Design review of a nanobody against KaiB

The target is KaiB, a bacterial circadian clock protein. The site spans a helix face, the neighbouring strands and the loops around them, with a hydrophobic patch bordered by charged side chains.

Target sequence: MDRYLLKLYVTGLTSRSQRAMATLRRLCEAELAGHYELLVVDVLERPELAERDKVLATPTLIKELPEPERRIIGDLSDPARVLAALELQAATRPSEPTAAEAD

Starting nanobody sequence: EVQLVESGGGLVKPGGSLRLSCAASGFSGFINAMAWFRQAPGKEREFVSAIDITGFTDYADSVKGRFTISRDNAKNSLYLQMNSLRAEDTAVYYCAAEKYSWSSNFSDLYFDYWGQGTLVTVSS

Residues are numbered sequentially along each chain, not by an antibody scheme. All structures and outcomes come from comparing computed models, and none is measured.

In the starting design, CDR1 sets Phe30 against the target's Val10, Leu13, Val40 and Asp42. CDR2 covers the helix, where its Asp52 pairs with target Arg25. CDR3 follows a strand, its Tyr100 and Trp102 making backbone hydrogen bonds to target Val40 and Leu38. Every swap is in the binder, and each variant is built on and compared with the reference, the best design up to that point.

The thing to know about threonine in place of Phe56 with aspartate in place of Ser103 is that the pair weakens the predicted interaction. Phe56 rests on target Arg25 and Glu29, and the backbone of Ser103 bonds to that arginine. The variant cannot be placed reliably, so reduced cover of the helix is only a possible cause.

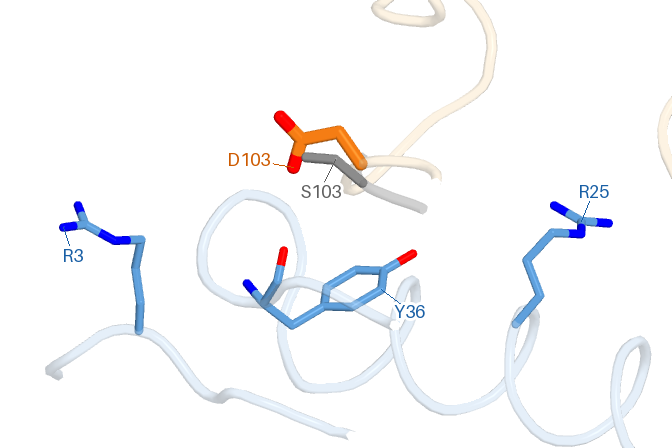
Aspartate in place of Ser103, with the old side chain gray, the new one orange, and target Arg3, Arg25 and Tyr36 blue. Only one of the repeated predictions is pictured each time, with dashes for its possible hydrogen bonds; the discussion ignores those that don't recur across predictions.

With tyrosine in place of Phe56 and aspartate in place of Lys99, the binder is a weaker predicted hit than the reference. No dependable arrangement emerges. Tyrosine keeps an aromatic ring, but aspartate reverses the charge that forms a salt bridge with target Glu45, so repulsion may contribute.

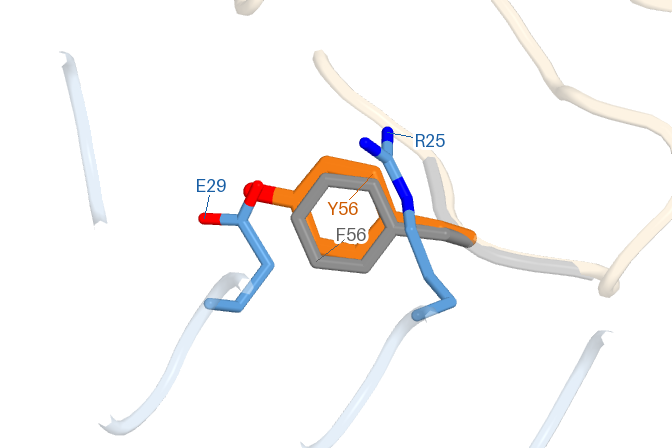
Tyrosine in place of Phe56, overlaid on the reference pose beside target Arg25 and Glu29.

The binder bearing tyrosine in place of both Phe30 and Ser101 is expected to engage the target less tightly than the reference does. Phe30 occupies a largely hydrophobic patch, while Ser101 only grazes target Glu37, Leu38 and Leu39. Burying a hydroxyl at position 30 could be costly, though the new contacts are uncertain.

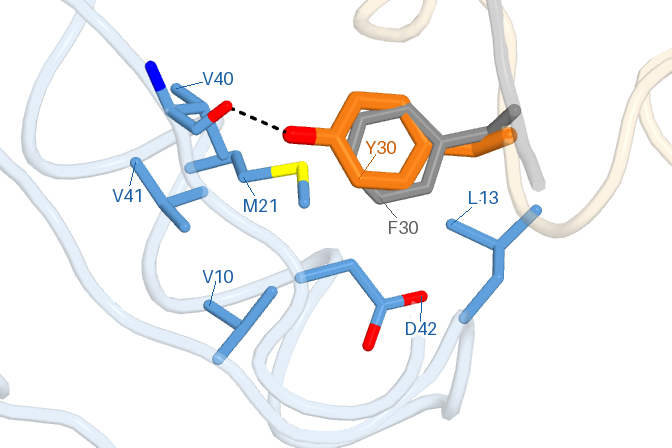
Tyrosine in place of Phe30, among target Val10, Leu13, Met21, Val40 and Asp42.

Histidine in place of Ser28 with lysine in place of Ser104 is an affinity-reducing change in the model. Ser28 hydrogen-bonds to target Glu45, and Ser104 to target Glu29 and the backbone of Gly34. The variant's position is unresolved, but larger side chains may not fit these short polar links, even with an acid nearby to attract lysine.

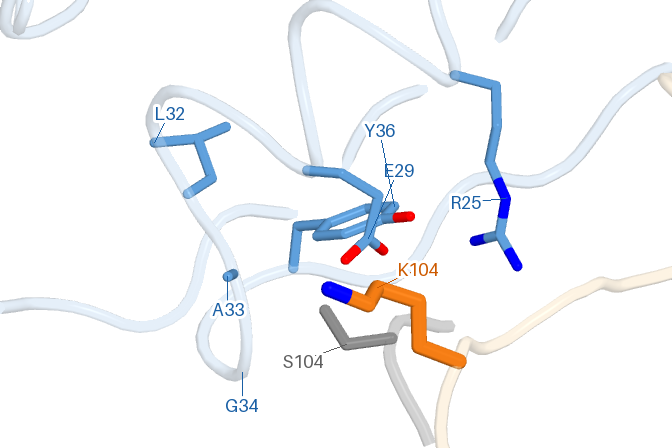
Lysine in place of Ser104, overlaid on the reference pose near target Glu29, Gly34 and Tyr36.

The variant with aspartate in place of Ser28 and proline in place of Tyr100 behaves as a compromised binder in prediction. It has no trustworthy geometry, and chemistry casts suspicion on both swaps. Aspartate would face the like charge of target Glu45, while proline lacks an amide hydrogen and could disturb backbone pairing with target Val40.

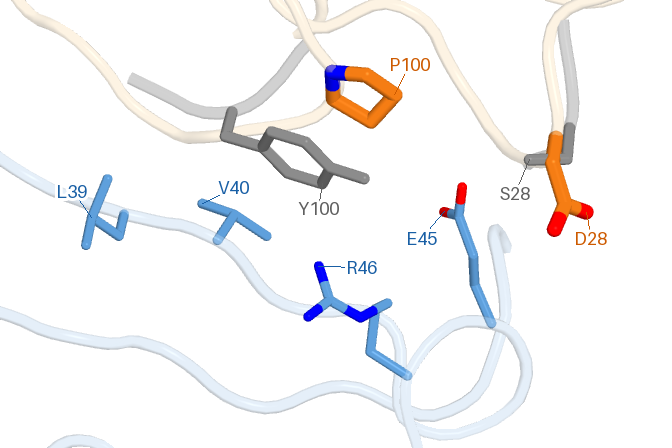
Proline in place of Tyr100 and aspartate in place of Ser28, overlaid on the reference pose with target Leu39, Val40, Glu45 and Arg46.

Isoleucine in place of Phe56 with lysine in place of Tyr100 weakens the modelled interaction. The swaps remove the aromatic residues lying against target Arg25 and Glu29 on the helix and Leu39 on the strand. Losing those broad surfaces may matter, but where the replacements settle is unclear.

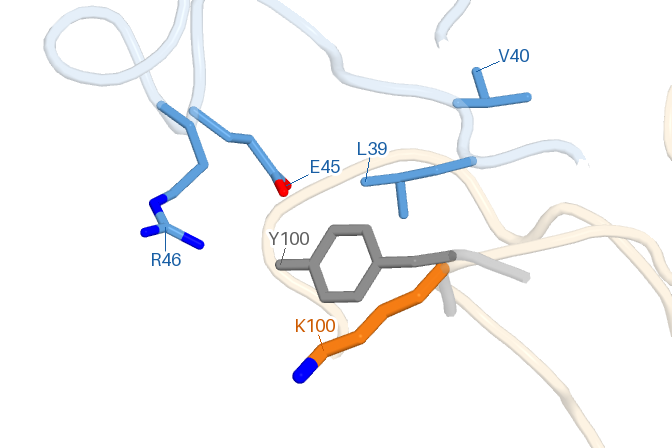
Lysine in place of Tyr100, near target Leu39, Val40, Glu45 and Arg46.

With leucine in place of Asn32 and valine in place of Ser103, the binder is a stronger predicted hit than the reference. Asn32 has no steady partner, whereas leucine reaches target Val40. Valine keeps the backbone bond to target Arg25 and adds packing against Glu37. Extra nonpolar contact plausibly explains the gain, and both swaps enter the reference.

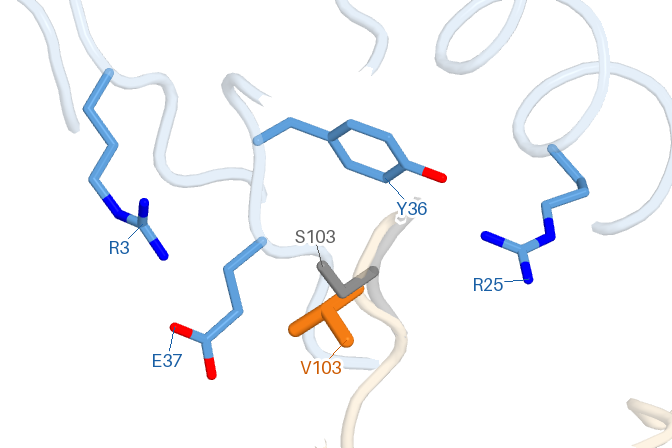
Valine in place of Ser103, near target Arg3, Arg25, Tyr36 and Glu37.

The binder bearing aspartate in place of Gly29 and isoleucine in place of Phe30 is predicted to engage far less tightly than the reference. Gly29 bonds through its backbone to target Glu45, and Phe30 now also touches target Gly12 and Met21. The variant finds no convincing fit. An acid beside Glu45 and a branched side chain replacing the flat ring could each be responsible.

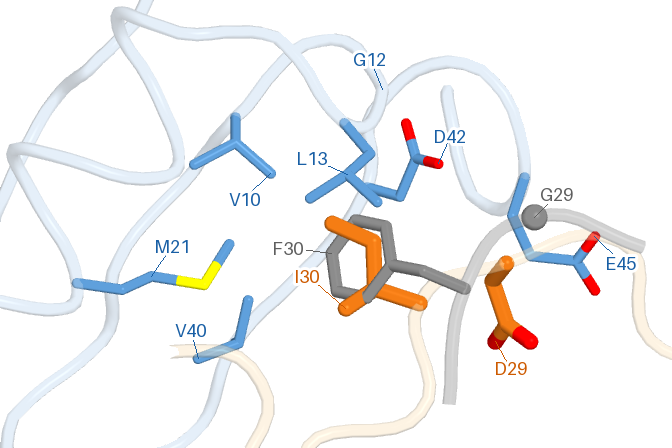
Isoleucine in place of Phe30 and aspartate in place of Gly29, with target Val10, Leu13, Met21, Val40 and Glu45.

Serine in place of Ile53 with histidine in place of Tyr100 sharply reduces computed affinity. Ile53 lies against target Leu13 and Met21, which a small polar serine would probably cover poorly. Histidine could in principle keep the backbone bond to target Val40, but the model is too uncertain to show this.

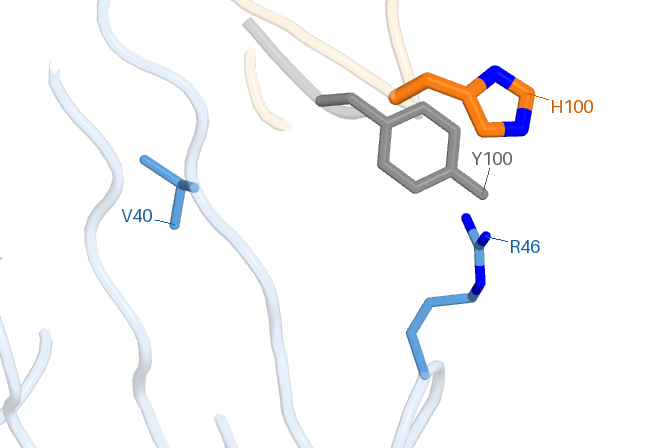
Histidine in place of Tyr100, overlaid on the reference pose beside target Val40 and Arg46.

The variant with tryptophan in place of Asp52 and isoleucine in place of Trp102 is modelled as a severely compromised binder. Asp52 supplies the salt bridge to target Arg25, and Trp102 presses against target Met21, Arg25 and Leu38. Both swaps thus alter the arginine's surroundings, and without a credible structure the lost charge cannot be separated from the changed bulk.

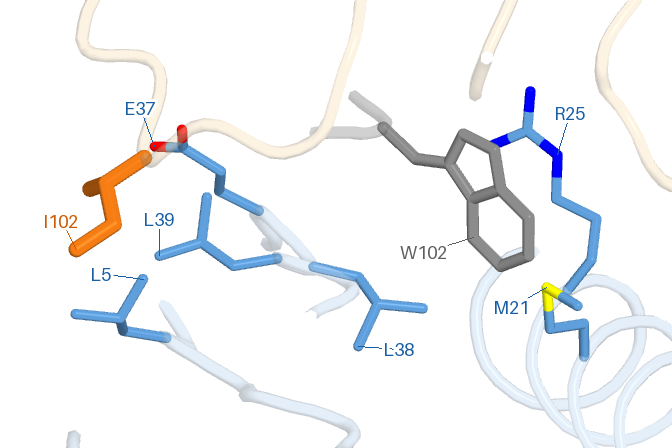
Isoleucine in place of Trp102, overlaid on the reference pose near target Met21, Arg25 and Leu38.

Glycine in place of Asp52 with arginine in place of Lys99 greatly weakens the predicted interaction. Lys99 only brushes target Val40 and Glu45 in this reference, and arginine preserves its charge. Removing the partner of target Arg25 seems the likelier cause, although the variant's contacts are undetermined.

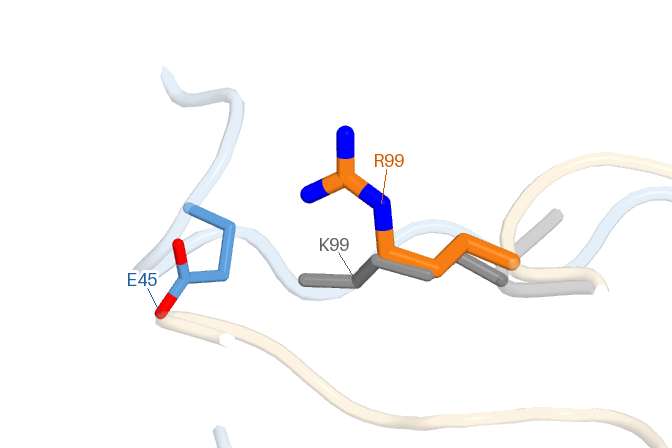
Arginine in place of Lys99, overlaid on the reference pose beside target Glu45.

With alanine in place of Gly29 and glutamate in place of Asp52, the binder is a weaker computed hit than the reference. Its placement is doubtful. Glutamate keeps the charge but may be too long to meet target Arg25 well, and alanine may constrain the backbone that bonds to target Glu45.

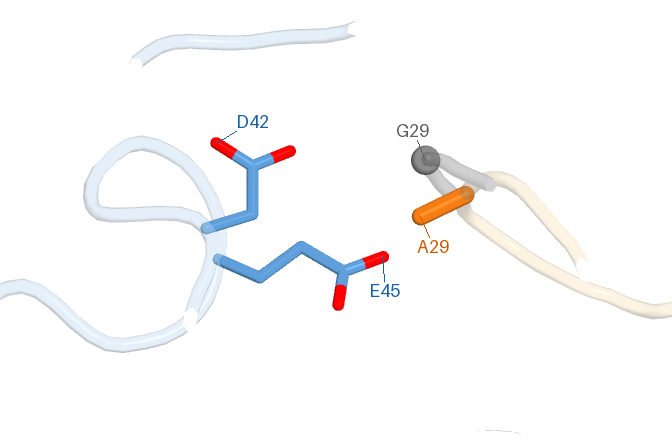
Alanine in place of Gly29, near target Asp42 and Glu45.

The binder bearing threonine in place of Ser28 and serine in place of Val103 is expected to engage about as tightly as the reference, which stays unchanged. Threonine retains the hydrogen bond to target Glu45. Serine keeps the backbone bond to target Arg25 but gives up packing on Glu37. This suggests that Leu32 supplies most of the earlier gain, unless threonine masks a loss here.

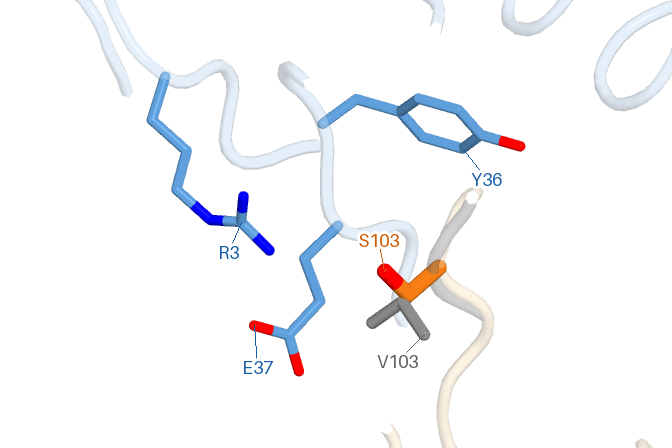
Serine in place of Val103, near target Arg3, Tyr36 and Glu37.

Valine in place of Thr54 with isoleucine in place of Trp102 enhances predicted affinity, and both swaps are carried forward. Valine trades a hydroxyl for a methyl, keeping contact with target Met21 and Ala22 and adding Arg25. Isoleucine loses target Met21 but retains Arg25 and Leu38, including the backbone bond, while binder Phe106 leaves the arginine. Better nonpolar cover of the helix may outweigh these losses. Since isoleucine is acceptable here, its earlier partner, tryptophan at position 52, becomes the likelier source of that setback.

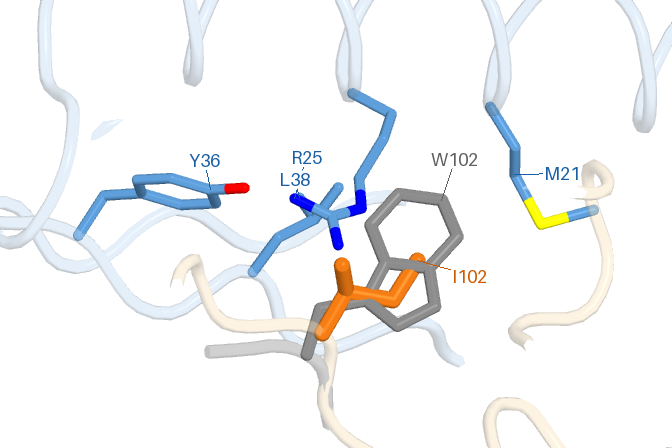
Isoleucine in place of Trp102, among target Met21, Arg25, Tyr36 and Leu38.

The variant with leucine in place of Ile31 and tyrosine in place of Ser101 behaves as an improved binder in the model and becomes the reference. Position 31 has no steady target contact either way. Tyrosine exchanges serine's hydrogen bond and packing with target Glu37 for packing on Leu39. Elsewhere, binder Phe30, Phe56 and Ile102 gain contact with target Met21, Glu29 and Val40 respectively, while binder Ser28 and Val103 let go of Glu45 and Glu37. The benefit may come from this broader resettling. It also points to the Phe30 swap as the problem in the earlier double-tyrosine variant.

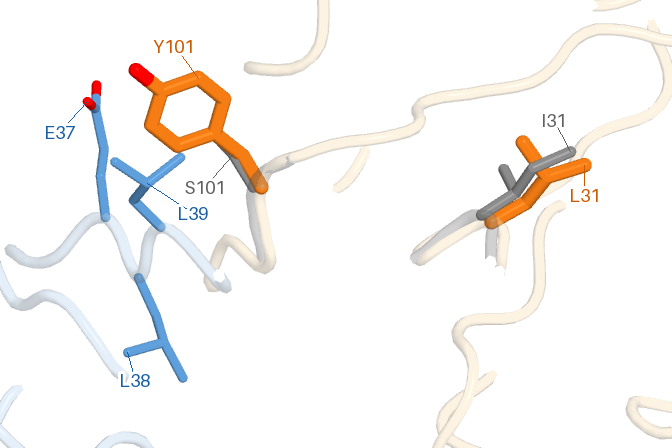
Tyrosine in place of Ser101 and leucine in place of Ile31, with target Glu37, Leu38 and Leu39.

The thing to know about valine in place of Ile53 with glutamate in place of Asp108 is that the pair weakens the computed interaction. Valine still touches target Leu13 and Met21, and neither acid at position 108 holds a target contact. The contacts do not explain this result.

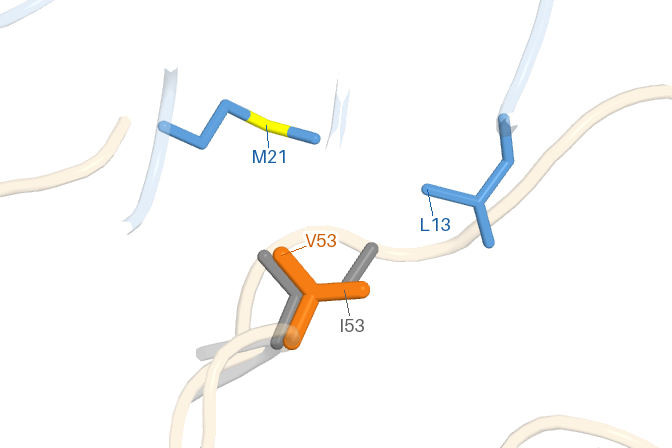
Valine in place of Ile53, beside target Leu13 and Met21.

With lysine in place of Asp52 and methionine in place of Tyr100, the binder is a far weaker predicted hit than the reference. No reliable complex emerges. Methionine could still offer a backbone bond to target Val40, whereas lysine would confront target Arg25 with a like charge, the more plausible liability.

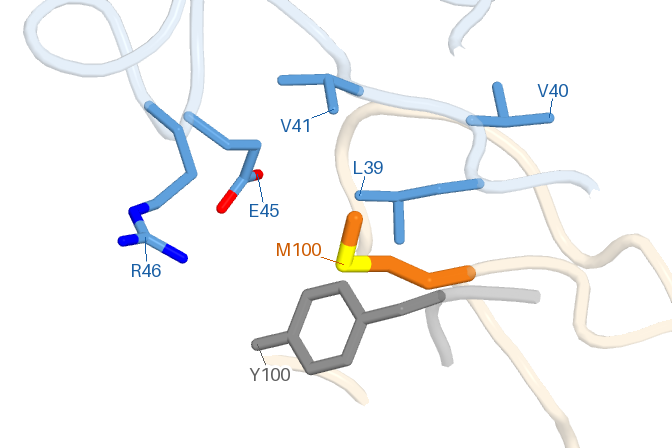
Methionine in place of Tyr100, near target Leu39, Val40, Glu45 and Arg46.

The binder bearing glycine in place of Tyr100 and alanine in place of Ser104 is modelled to engage less tightly than the reference. Glycine preserves the backbone bond to target Val40. Alanine touches target Gly34 and Tyr36 but loses serine's hydrogen bonds to Glu29 and Gly34. Regained bonds from binder Ser28 and Gly29 to target Glu45 do not make up the difference, which may reflect the missing hydroxyl, a floppier loop or both.

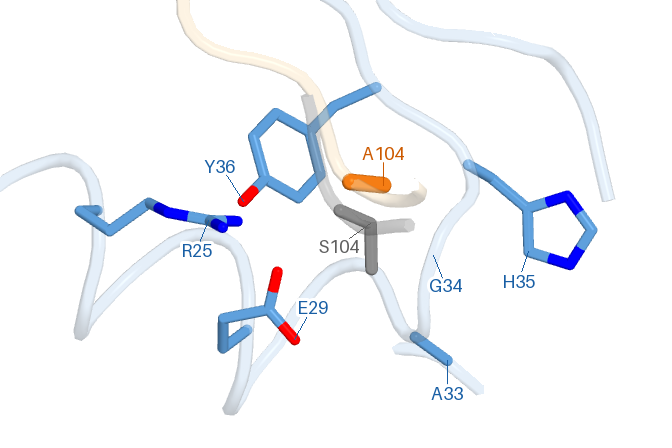
Alanine in place of Ser104, near target Glu29, Gly34 and Tyr36.

Asparagine in place of Phe30 with lysine in place of Phe56 is a strongly affinity-reducing change in prediction. The variant cannot be positioned with confidence. Asparagine would bring a polar group to the patch around target Val10, Leu13 and Val40, and lysine a positive charge to where Phe56 spans target Arg25, Arg26 and Glu29. Either could be unfavorable.

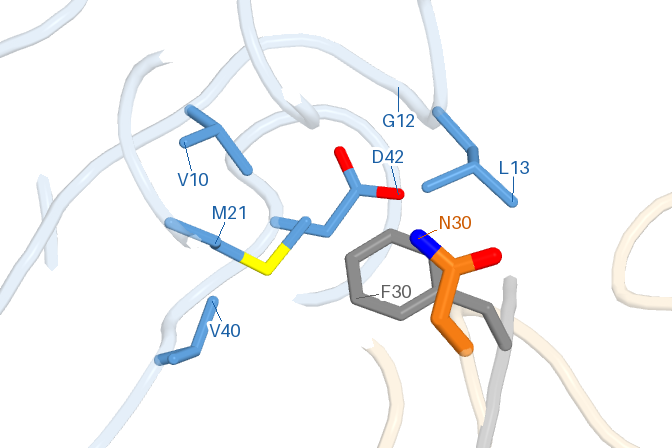
Asparagine in place of Phe30, overlaid on the reference pose among target Val10, Leu13, Met21 and Val40.

The best design overall carries leucine in place of both Ile31 and Asn32, valine in place of Thr54, tyrosine in place of Ser101, isoleucine in place of Trp102 and valine in place of Ser103. It is predicted to bind far better than the start, with moderate confidence in the modelled interface.

Final nanobody sequence: EVQLVESGGGLVKPGGSLRLSCAASGFSGFLLAMAWFRQAPGKEREFVSAIDIVGFTDYADSVKGRFTISRDNAKNSLYLQMNSLRAEDTAVYYCAAEKYYIVSNFSDLYFDYWGQGTLVTVSS

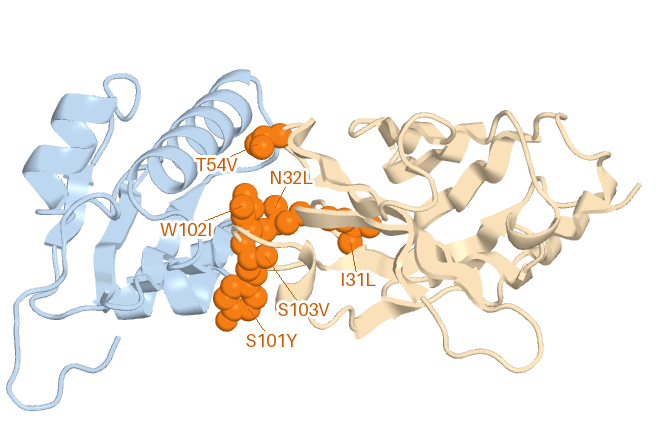
The whole final complex, with the target pale blue, the binder pale orange and the side chains that differ from the start as orange spheres.

The predictions favor a binder that covers the target's Leu13, Met21, Ala22, Leu39 and Val40 with aromatic and aliphatic side chains: phenylalanine at 30, leucine at 32, isoleucine at 53, valine at 54 and tyrosine at 101. Along the strand, they favor backbone pairing from binder positions 100 and 102 to target Val40 and Leu38, with tyrosine retained at 100 and isoleucine sufficient at 102. Position 103 appears to accept serine or valine. At the charged rim, they favor Asp52 opposite target Arg25, Phe56 across the helix, the Ser104 hydroxyl beside target Glu29 and Gly34, and Lys99 near target Glu45.

Every variant that replaces Phe30, Asp52, Ile53, Phe56, Tyr100 or Ser104 fares worse, although the swaps come in pairs and individual blame remains an inference. The predictions argue against polar groups on the hydrophobic patch, acids facing target Glu45, positive charge facing target Arg25, and proline or glycine in the strand-pairing stretch of CDR3.